# Fitting a nanobody to a VOC domain protein

A surface that mixes greasy side chains with charged ones poses a chemical problem: a binder has to cover the former without stranding the latter away from water. This site, on a VOC domain-containing protein from Methanobacteriaceae, offered that mixture across its strands and adjoining loops.

Target sequence: MKIKYNTMIVKNMDESLKFYTETLDFEIDSQYDLPQAKIILLKGEGDAMIELIQNKVHETGLYSIGMDVEDMNAEVEKLKSRGIEFVMEPVDINAGSMALFKDPNGVNIVLVKHS

Starting nanobody: QVQLVESGGGLVQAGGSLRLSCAASGFTFYRRIIGWYRQAPGKEREFVAAIFAHIGLTYYADSVKGRFTISRDNAKNTVYLQMNSLKPEDTAVYYCAVIKPKSYDRKEDYDYWGQGTQVTVSS

Structure prediction before any mutation:
């Protein structure tokens, strides 16, 4: 599996964006334009991205790690055999599939197979 | 192939509750924002609530905050809007929509909309 997205909750998007784009030279890849939400996807030199989400309800810090998988069923069977309990088991639809479990620290681990 | 089907609308007295459902097909919830919007007669469509569905983060318009709750059931590929303490000004057609990210090209980005479900709150 490949690490694709590292999602972090921030309290102040302008401050965080300045840090990543001006101090660390990251580029904005994309953003969601919602009246009550600020979500920005950042890219650096590697394939993995940083996703910043402004949300005042949740604590700041690492919230989720998104991972691309090639064979969802094989990965899920392997992880179950190793004692993983899925919060959400994969639903296989024509557009792809997604599964969710937690790491030992409560971080959301999201597995994605693209169609 | 993307389909959004709203249900759960109806007539309710002020102070009452309704639960709307948005059943989605043709896509996974991964990196999708599912939103509820509403349009009253003679008014522009307005944002109500949204969920970043694969991770469960939620967002609300100020006018509904504390009264409405958006949630999802990823196994059923369905998003819900629980509407409590309903007021006559909540009367509208409620639409479900999928929102995709913008890549700095400045396009309007509601990928897909449902047909809508009527909510009528009587005084």
């Amino acid at each position: 599996m490949k690490i694709k997205y590292n999602t972090m909750i921030v309290k102040n998007m302008d401050e965080s964006l300045k840090f990543y784009t001006e101090t660390l030279d990251f580029e904005i890849d994309s953003q969601y334009d919602l009246p009550q939400a600020k979500i920005i996807l950042l890219k650096g030199e590697g394939d993995a991205m940083i996703e910043l989400i402004q949300n005042k309800v949740h604590e700041t810090g690492l919230y989720s790690i998104g991972m691309d998988v090639e064979d969802m069923n094989a990965e899920v069977e392997k992880l179950k055999s190793r004692g993983i309990e899925f919060v959400m088991e994969p639903v296989d639809i024509n557009a792809g599939s997604m599964a969710l479990f937690k790491d030992p620290n409560g971080v959301n681990i999201v597995l994605v197979k693209h169609s | 192939q993307v389909q959004l089907v709203e249900s759960g609308g109806g007539l309710v007295q002020a102070g009452g509750s309704l639960r709307l459902s948005c059943a989605a097909s043709g896509f996974t919830f991964y990196r999708r924002i599912i939103g509820w919007y509403r349009q009253a007669p003679g008014k522009e469509r307005e944002f109500v609530a949204a969920i970043f569905a694969h991770i469960g983060l939620t967002y609300y318009a100020d006018s509904v905050k504390g009264r409405f709750t958006i949630s999802r059931d990823n196994a059923k590929n369905t998003v819900y809007l629980q509407m409590n303490s309903l007021k006559p000004e909540d009367t509208a057609v409620y639409y479900c929509a999928v929102i995709k990210p913008k890549s700095y090209d400045r396009k309007e980005d509601y990928d897909y909309w449902g047909q809508g479900t009527q909510v009528t709150v009587s005084s």

Nothing was measured at the bench; all structures and binding effects were a model's predictions. Each trial applied one or more swaps to the parent sequence, meaning the best design up to that point. Numbering runs sequentially along each chain and follows no antibody scheme.

## Trial 1: Y30N

The binder's Tyr30, in CDR1, lay against target Tyr5, Met98, Val112 and His114. Given Y30N, the model expected greatly diminished binding. It found no reliable pose, perhaps because a small polar amide could not cover this largely hydrophobic patch.

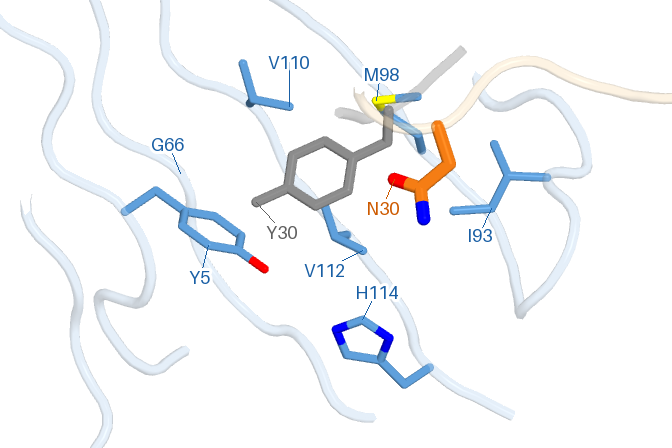
Y30N, with the old side chain gray, the new one orange, and target residues including Tyr5, Met98 and Val112 blue. Dashes in these pictures mark polar contacts in a single prediction; the text counts only contacts that most of the models share.

## Trial 2: Y30R+Y59F+I99V

Alongside Tyr30, this trial changed CDR2's Tyr59, which rested on target Gln36 and Ala37, and CDR3's Ile99, which grazed target Tyr32 and Leu34. By the model's reckoning, the variant bound more weakly than the parent sequence. Its placement was uncertain, and no single swap could be blamed.

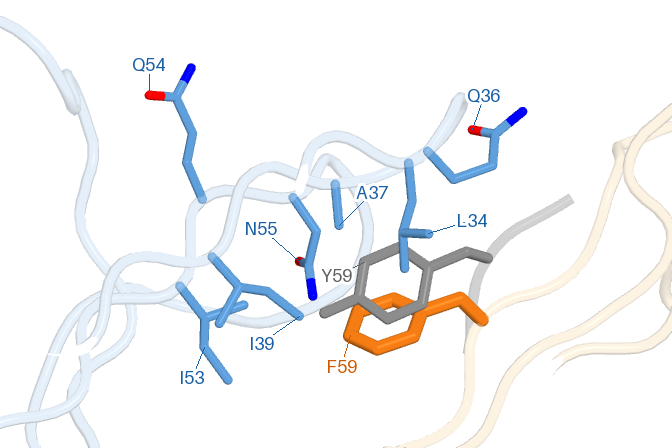
Y59F near target Gln36, Ala37 and Ile39.

## Trial 3: G26D+Y30F+K100R

The binder was altered at Tyr30 and at Gly26 (CDR1) and Lys100 (CDR3), which brushed target Ala95 and Tyr32, respectively. Its predicted grip loosened. Phenylalanine preserved the ring at position 30, but no dependable pose emerged to explain the loss.

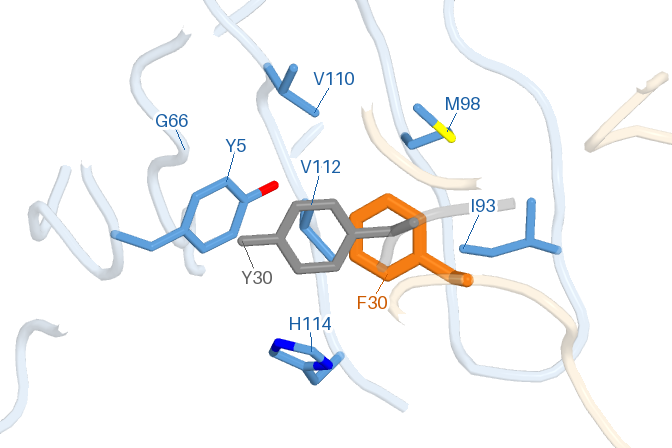
Y30F near target Tyr5, Val112 and His114.

## Trial 4: Y59R

This swap replaced the binder ring that sat on target Gln36 and Ala37. The computed effect was roughly neutral, and the parent sequence stayed. Arg59 met target Pro35 in a shifted pose, where binder His54 gained a hydrogen bond to target Ser64 and binder Arg31 lost its backbone bond to target Tyr32. Gains and losses may have cancelled.

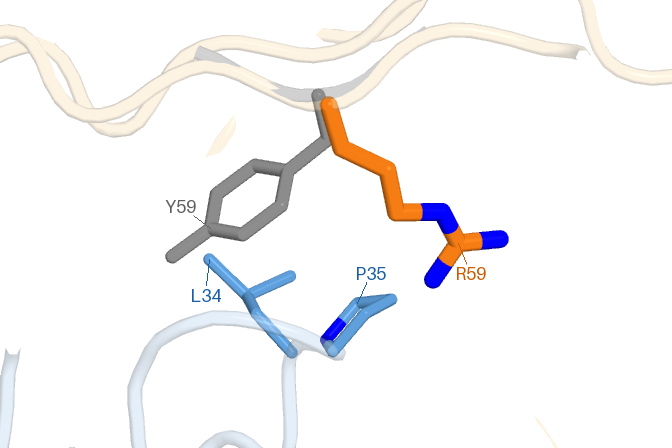
Y59R near target Leu34 and Pro35, with the old binder laid onto the new pose.

## Trial 5: Y30L

Leucine replaced the binder's tyrosine on the patch around target Tyr5 and Val112. Against the parent sequence, Y30L was predicted to be weaker. The model could not settle on a pose, suggesting that hydrophobicity alone did not substitute for tyrosine's shape and chemistry.

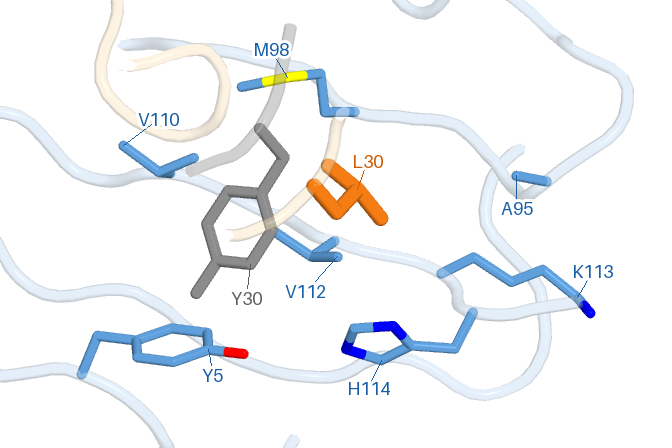
Y30L near target Tyr5, Met98 and Val112.

## Trial 6: R31E+F52I+T58A

CDR1's Arg31 touched target Tyr5, made a backbone hydrogen bond to Tyr32 and formed a salt bridge with Glu51. In CDR2, Phe52 covered target Tyr32, Ile39, Glu51 and Ile53, while Thr58 skimmed target Asn55. Given these three swaps, the model expected diminished binding.

Glu31 only grazed target Tyr32, Ile52 kept just target Ile39, and Ala58 had no stable partner. Both the charge reversal and the missing ring plausibly contributed.

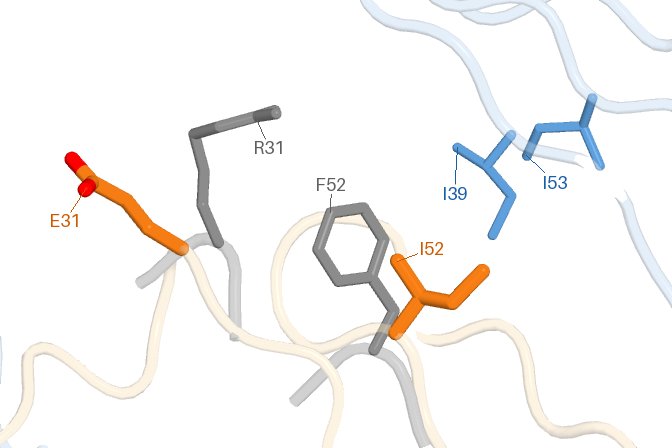
R31E+F52I near target Ile39 and Ile53, with the old binder laid onto the new pose.

## Trial 7: I55L+Y59L+I99L

CDR2's Ile55 leaned on target Tyr63 and made a backbone hydrogen bond to it. It became leucine, as did binder Tyr59 and Ile99. The model reckoned this a weaker binder than the parent sequence. Without a trustworthy pose, the cause remained open.

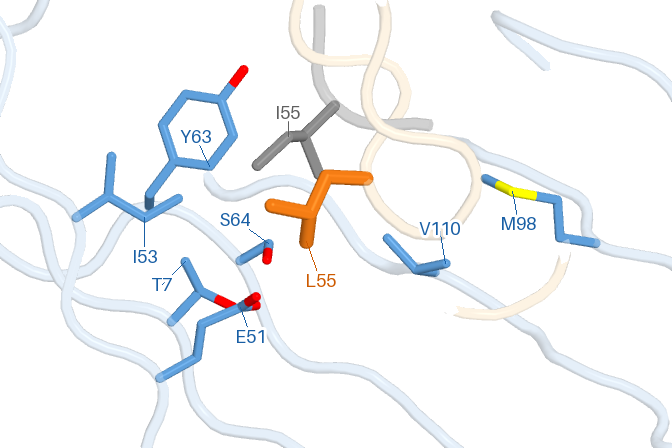
I55L near target Ile53, Tyr63 and Ser64.

## Trial 8: Y104K

The binder was altered at CDR3's Tyr104, which lay against target Ile28. Its predicted grip tightened, and the variant became the parent sequence. Lys104 made no lasting contact, but binder Phe47, in the framework, gained target Leu34, and binder Ser103 gained target Ser30. The loop may have settled better without the bulky ring.

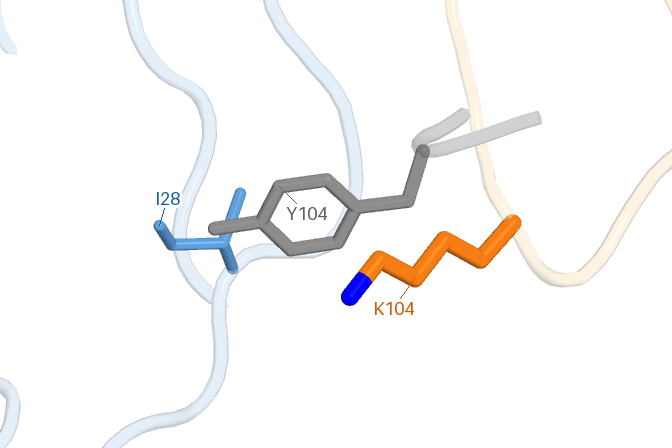
Y104K near target Ile28.

## Trial 9: R31D

The binder's Arg31 now touched target Tyr5 and Leu41 and kept its backbone bond to Tyr32. The computed effect of R31D was strongly unfavorable. No convincing pose remained. A short acid probably could not reproduce arginine's packing, and it may have been repelled by target Glu51.

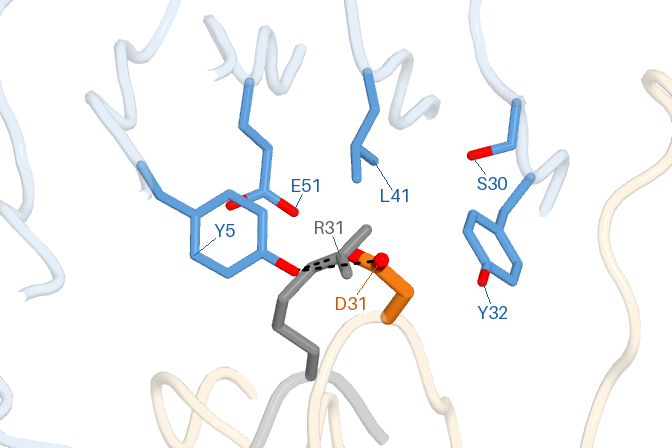
R31D near target Tyr5, Leu41 and Glu51.

## Trial 10: Y30F+L57G

Binder Tyr30 covered its usual patch, now including target Val110, while CDR2's Leu57 lay on target Ile53, His58 and Tyr63. Against the parent sequence, this pair was predicted to be much weaker. The pose shifted, Phe30 kept all its partners but target His114, and Gly57 held none. Removing leucine's side chain likely hurt, although neither swap was tested alone.

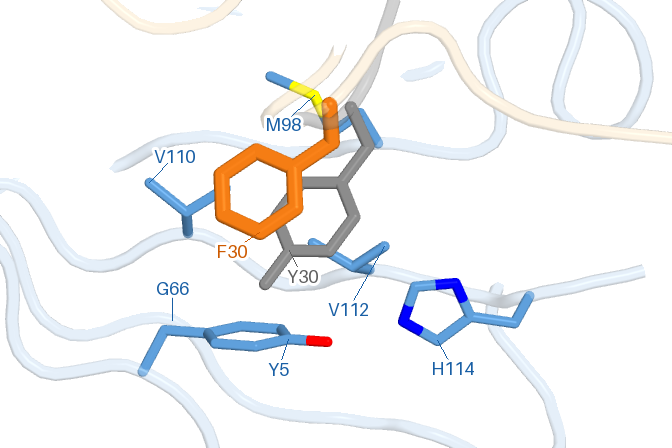
Y30F near target Tyr5, Val110 and His114.

## Trial 11: Y30W+S103L

This trial enlarged binder Tyr30 and CDR3's Ser103, which touched target Ser30. Given both swaps, the model expected reduced binding. Leu103 kept its partner, while Trp30 retained target Tyr5, Val112 and His114 but lost Met98 and Val110. The larger ring may have fitted the patch less well.

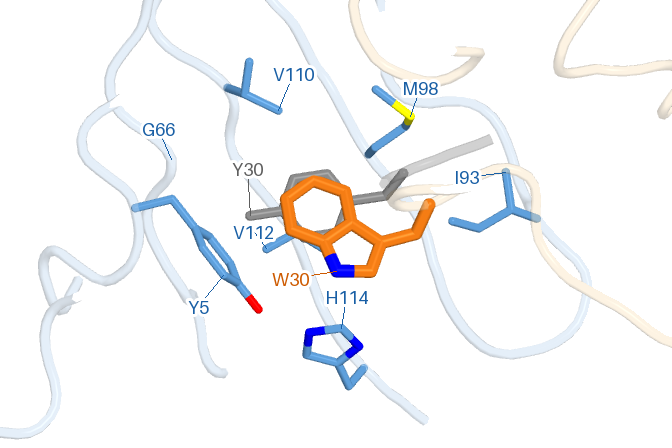
Y30W near target Tyr5, Met98 and Val110.

## Trial 12: Y30S+I55L+L57M

Binder Tyr30 changed along with Ile55 and Leu57, both neighbors of target Tyr63. By the model's reckoning, the variant bound far more weakly than the parent sequence. Ser30 had no steady contact, Leu55 made only glancing ones, and Met57 kept leucine's partners. Uncovering the patch beneath position 30 was a likely cause, in line with the earlier single swaps there.

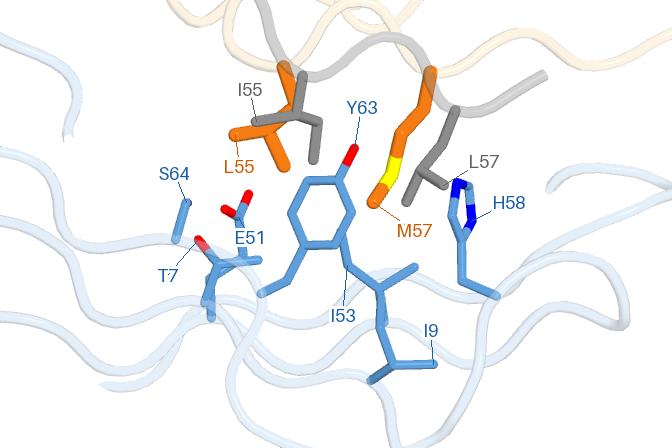
L57M+I55L near target Ile53, His58 and Tyr63.

## Trial 13: I99W+S103H

The binder's CDR3 was altered at Ile99, by now resting on target Leu34, and at Ser103, beside target Ser30. Its modelled grip tightened, and both swaps entered the parent sequence.

Trp99 kept target Leu34 and hydrogen-bonded to the backbone of target Asp33. His103 kept target Ser30 and hydrogen-bonded to target Asp29, while binder Lys102 gained a salt bridge with target Asp33. Rings that can both pack and donate hydrogen bonds seemed to suit this stretch, though the credit belonged to the pair.

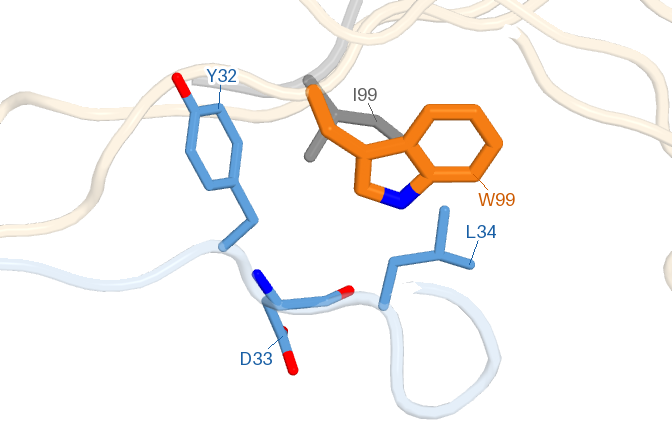
I99W near target Tyr32, Asp33 and Leu34.

## Trial 14: I55L+L57M+Y59F

In CDR2, Ile55 touched target Tyr63, Leu57 touched target Ile53, His58 and Tyr63, and Tyr59 touched target Ala37. The predicted effect of swapping all three was favorable, and they were carried forward.

Leu55 stayed on target Tyr63 without the backbone bond. Met57 added target Ile9 and Asn55, Phe59 added target Ile39 and Ile53, and binder Thr28 gained a hydrogen bond to target Ile93's backbone. Broader hydrophobic coverage probably explained the joint gain.

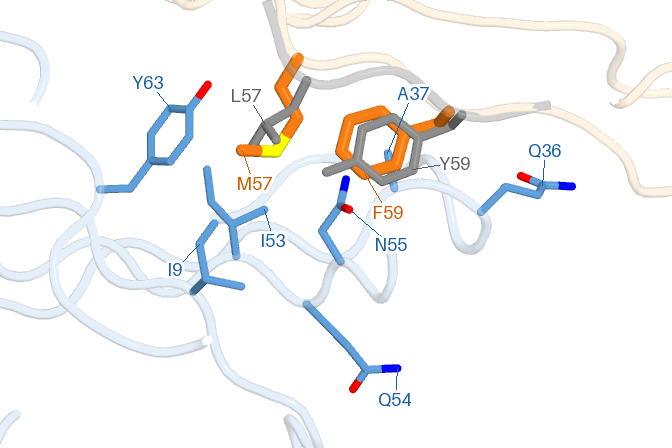
L57M+Y59F near target Ile9, Ala37, Ile53 and Tyr63.

## Trial 15: T28Q+R31S+F52Y

CDR1's Thr28 held that new bond, binder Arg31 paired with target Glu51, and binder Phe52 covered target Tyr32 and nearby strand residues. Against the parent sequence, the variant was computed to be far weaker.

Gln28 traded its bond for contact with target Ala95, and Ser31 kept only its backbone bond. Tyr52 hydrogen-bonded to target Glu51 but left Tyr32. That new bond apparently could not repay the combined losses.

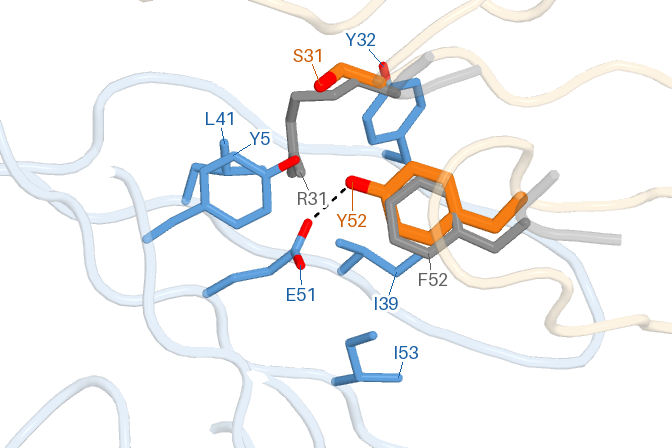
F52Y+R31S near target Tyr5, Tyr32 and Glu51.

## Trial 16: I33V

CDR1's Ile33 sat against target Tyr32 and Ile39. Given I33V, the model expected diminished binding. Val33 touched target Tyr32 and Leu34 but missed Ile39. Binder Phe52 also lost target Tyr32, and binder Trp99 lost its hydrogen bond, suggesting that isoleucine's extra carbon helped seat its neighbors.

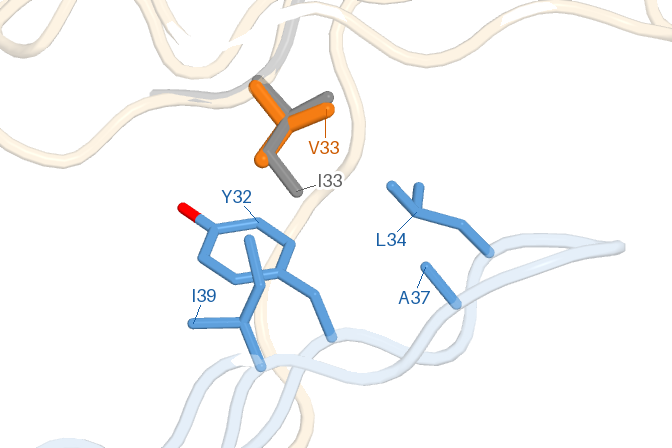
I33V near target Tyr32, Leu34 and Ile39.

## Trial 17: T28V+W99D

Binder Thr28 and Trp99 bonded to the target backbone at Ile93 and Asp33, respectively. The model reckoned the double swap a much weaker binder than the parent sequence. Both bonds vanished: Val28 rested on target Asn94, and Asp99 merely brushed target Tyr32 and Leu34. A likely reason was that neither new side chain could donate a hydrogen bond.

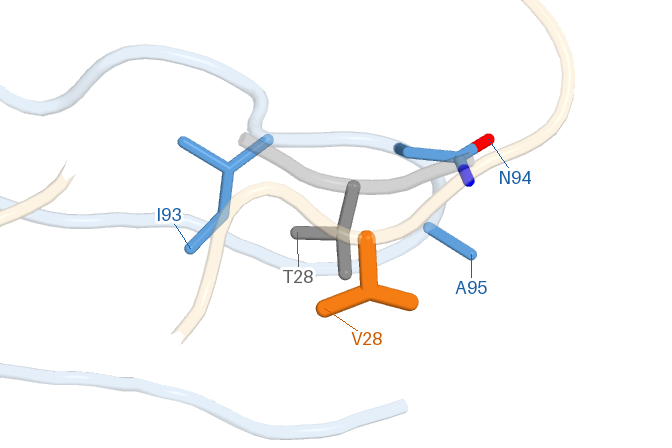
T28V near target Ile93, Asn94 and Ala95.

## Trial 18: I33Y+L55M+K102H

The binder was altered at Ile33, on target Tyr32 and Ile39; at Leu55, on target Tyr63; and at CDR3's Lys102, which paired backbones with target Gln31 and charges with Asp33. Its predicted grip loosened sharply.

Tyr33 hydrogen-bonded to target Glu51, and Met55 added target Thr7 and Ile53. His102 kept the backbone pairing but lost the salt bridge, and binder Thr28 lost its bond. Those losses, or crowding from the new ring, may have outweighed the added contacts.

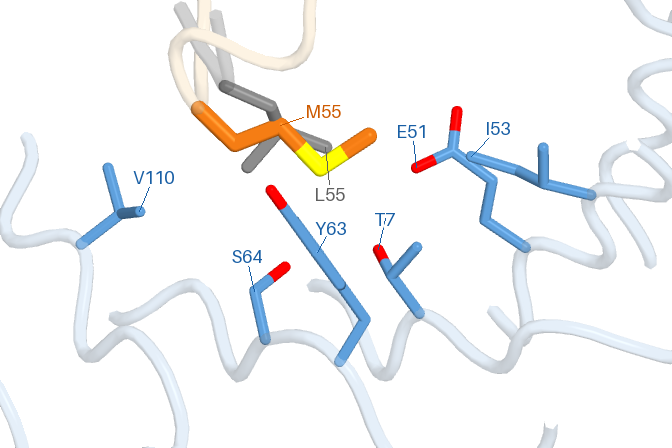
L55M near target Thr7, Ile53 and Tyr63.

## Trial 19: W99E

Binder Trp99, which lay on target Leu34 and bonded to Asp33's backbone, was swapped alone. The computed effect was strongly unfavorable. Glu99 lost both interactions and rested on target Tyr32. Losing the ring and its hydrogen bond donor probably mattered, as may placing an acid near target Asp33.

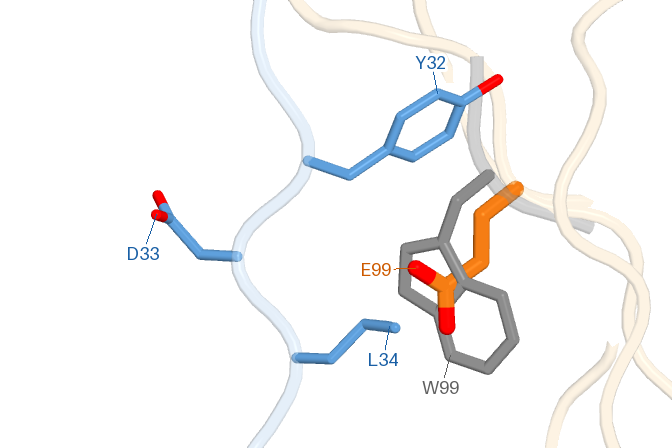
W99E near target Tyr32, Asp33 and Leu34.

## I55L+L57M+Y59F+I99W+S103H+Y104K together

The best design was that of trial 14, which included the swaps from trials 8 and 13. It was predicted to bind far better than the starting nanobody, with a confidently modelled interface.

Final sequence: QVQLVESGGGLVQAGGSLRLSCAASGFTFYRRIIGWYRQAPGKEREFVAAIFAHLGMTFYADSVKGRFTISRDNAKNTVYLQMNSLKPEDTAVYYCAVWKPKHKDRKEDYDYWGQGTQVTVSS

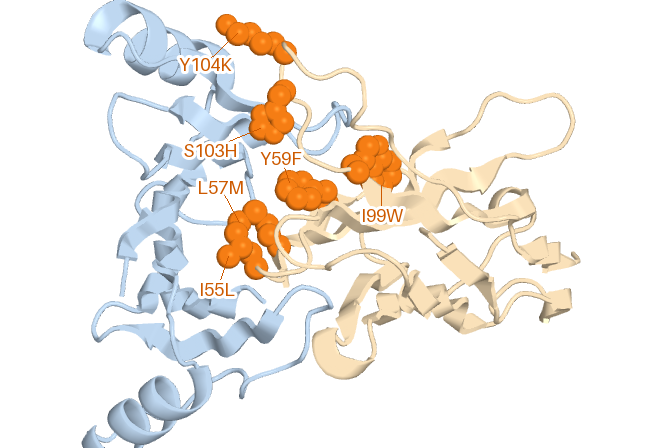
The final complex, with the target pale blue, the binder pale orange and side chains that differ from the start as orange spheres.

## What this target wants from a binder

In CDR1, the predictions favored tyrosine at 30 over target Tyr5 and Val112, arginine at 31 near target Glu51, and isoleucine at 33 reaching target Ile39. Threonine at 28 supplied a bond to the target backbone. In CDR2, they favored hydrophobic cover for the target's strands from Phe52, Leu55, Met57 and Phe59, although the evidence came from combined swaps and position 59 also tolerated arginine.

In CDR3, they favored tryptophan at 99, with Lys102 and His103 offering polar partners along the target's acidic stretch from Asp29 to Asp33. Lysine was preferred to tyrosine at 104.

The predictions argued against replacing binder Tyr30, shortening Ile33, or putting acids at 31 or 99. They also cautioned against buying new contacts at the cost of established salt bridges.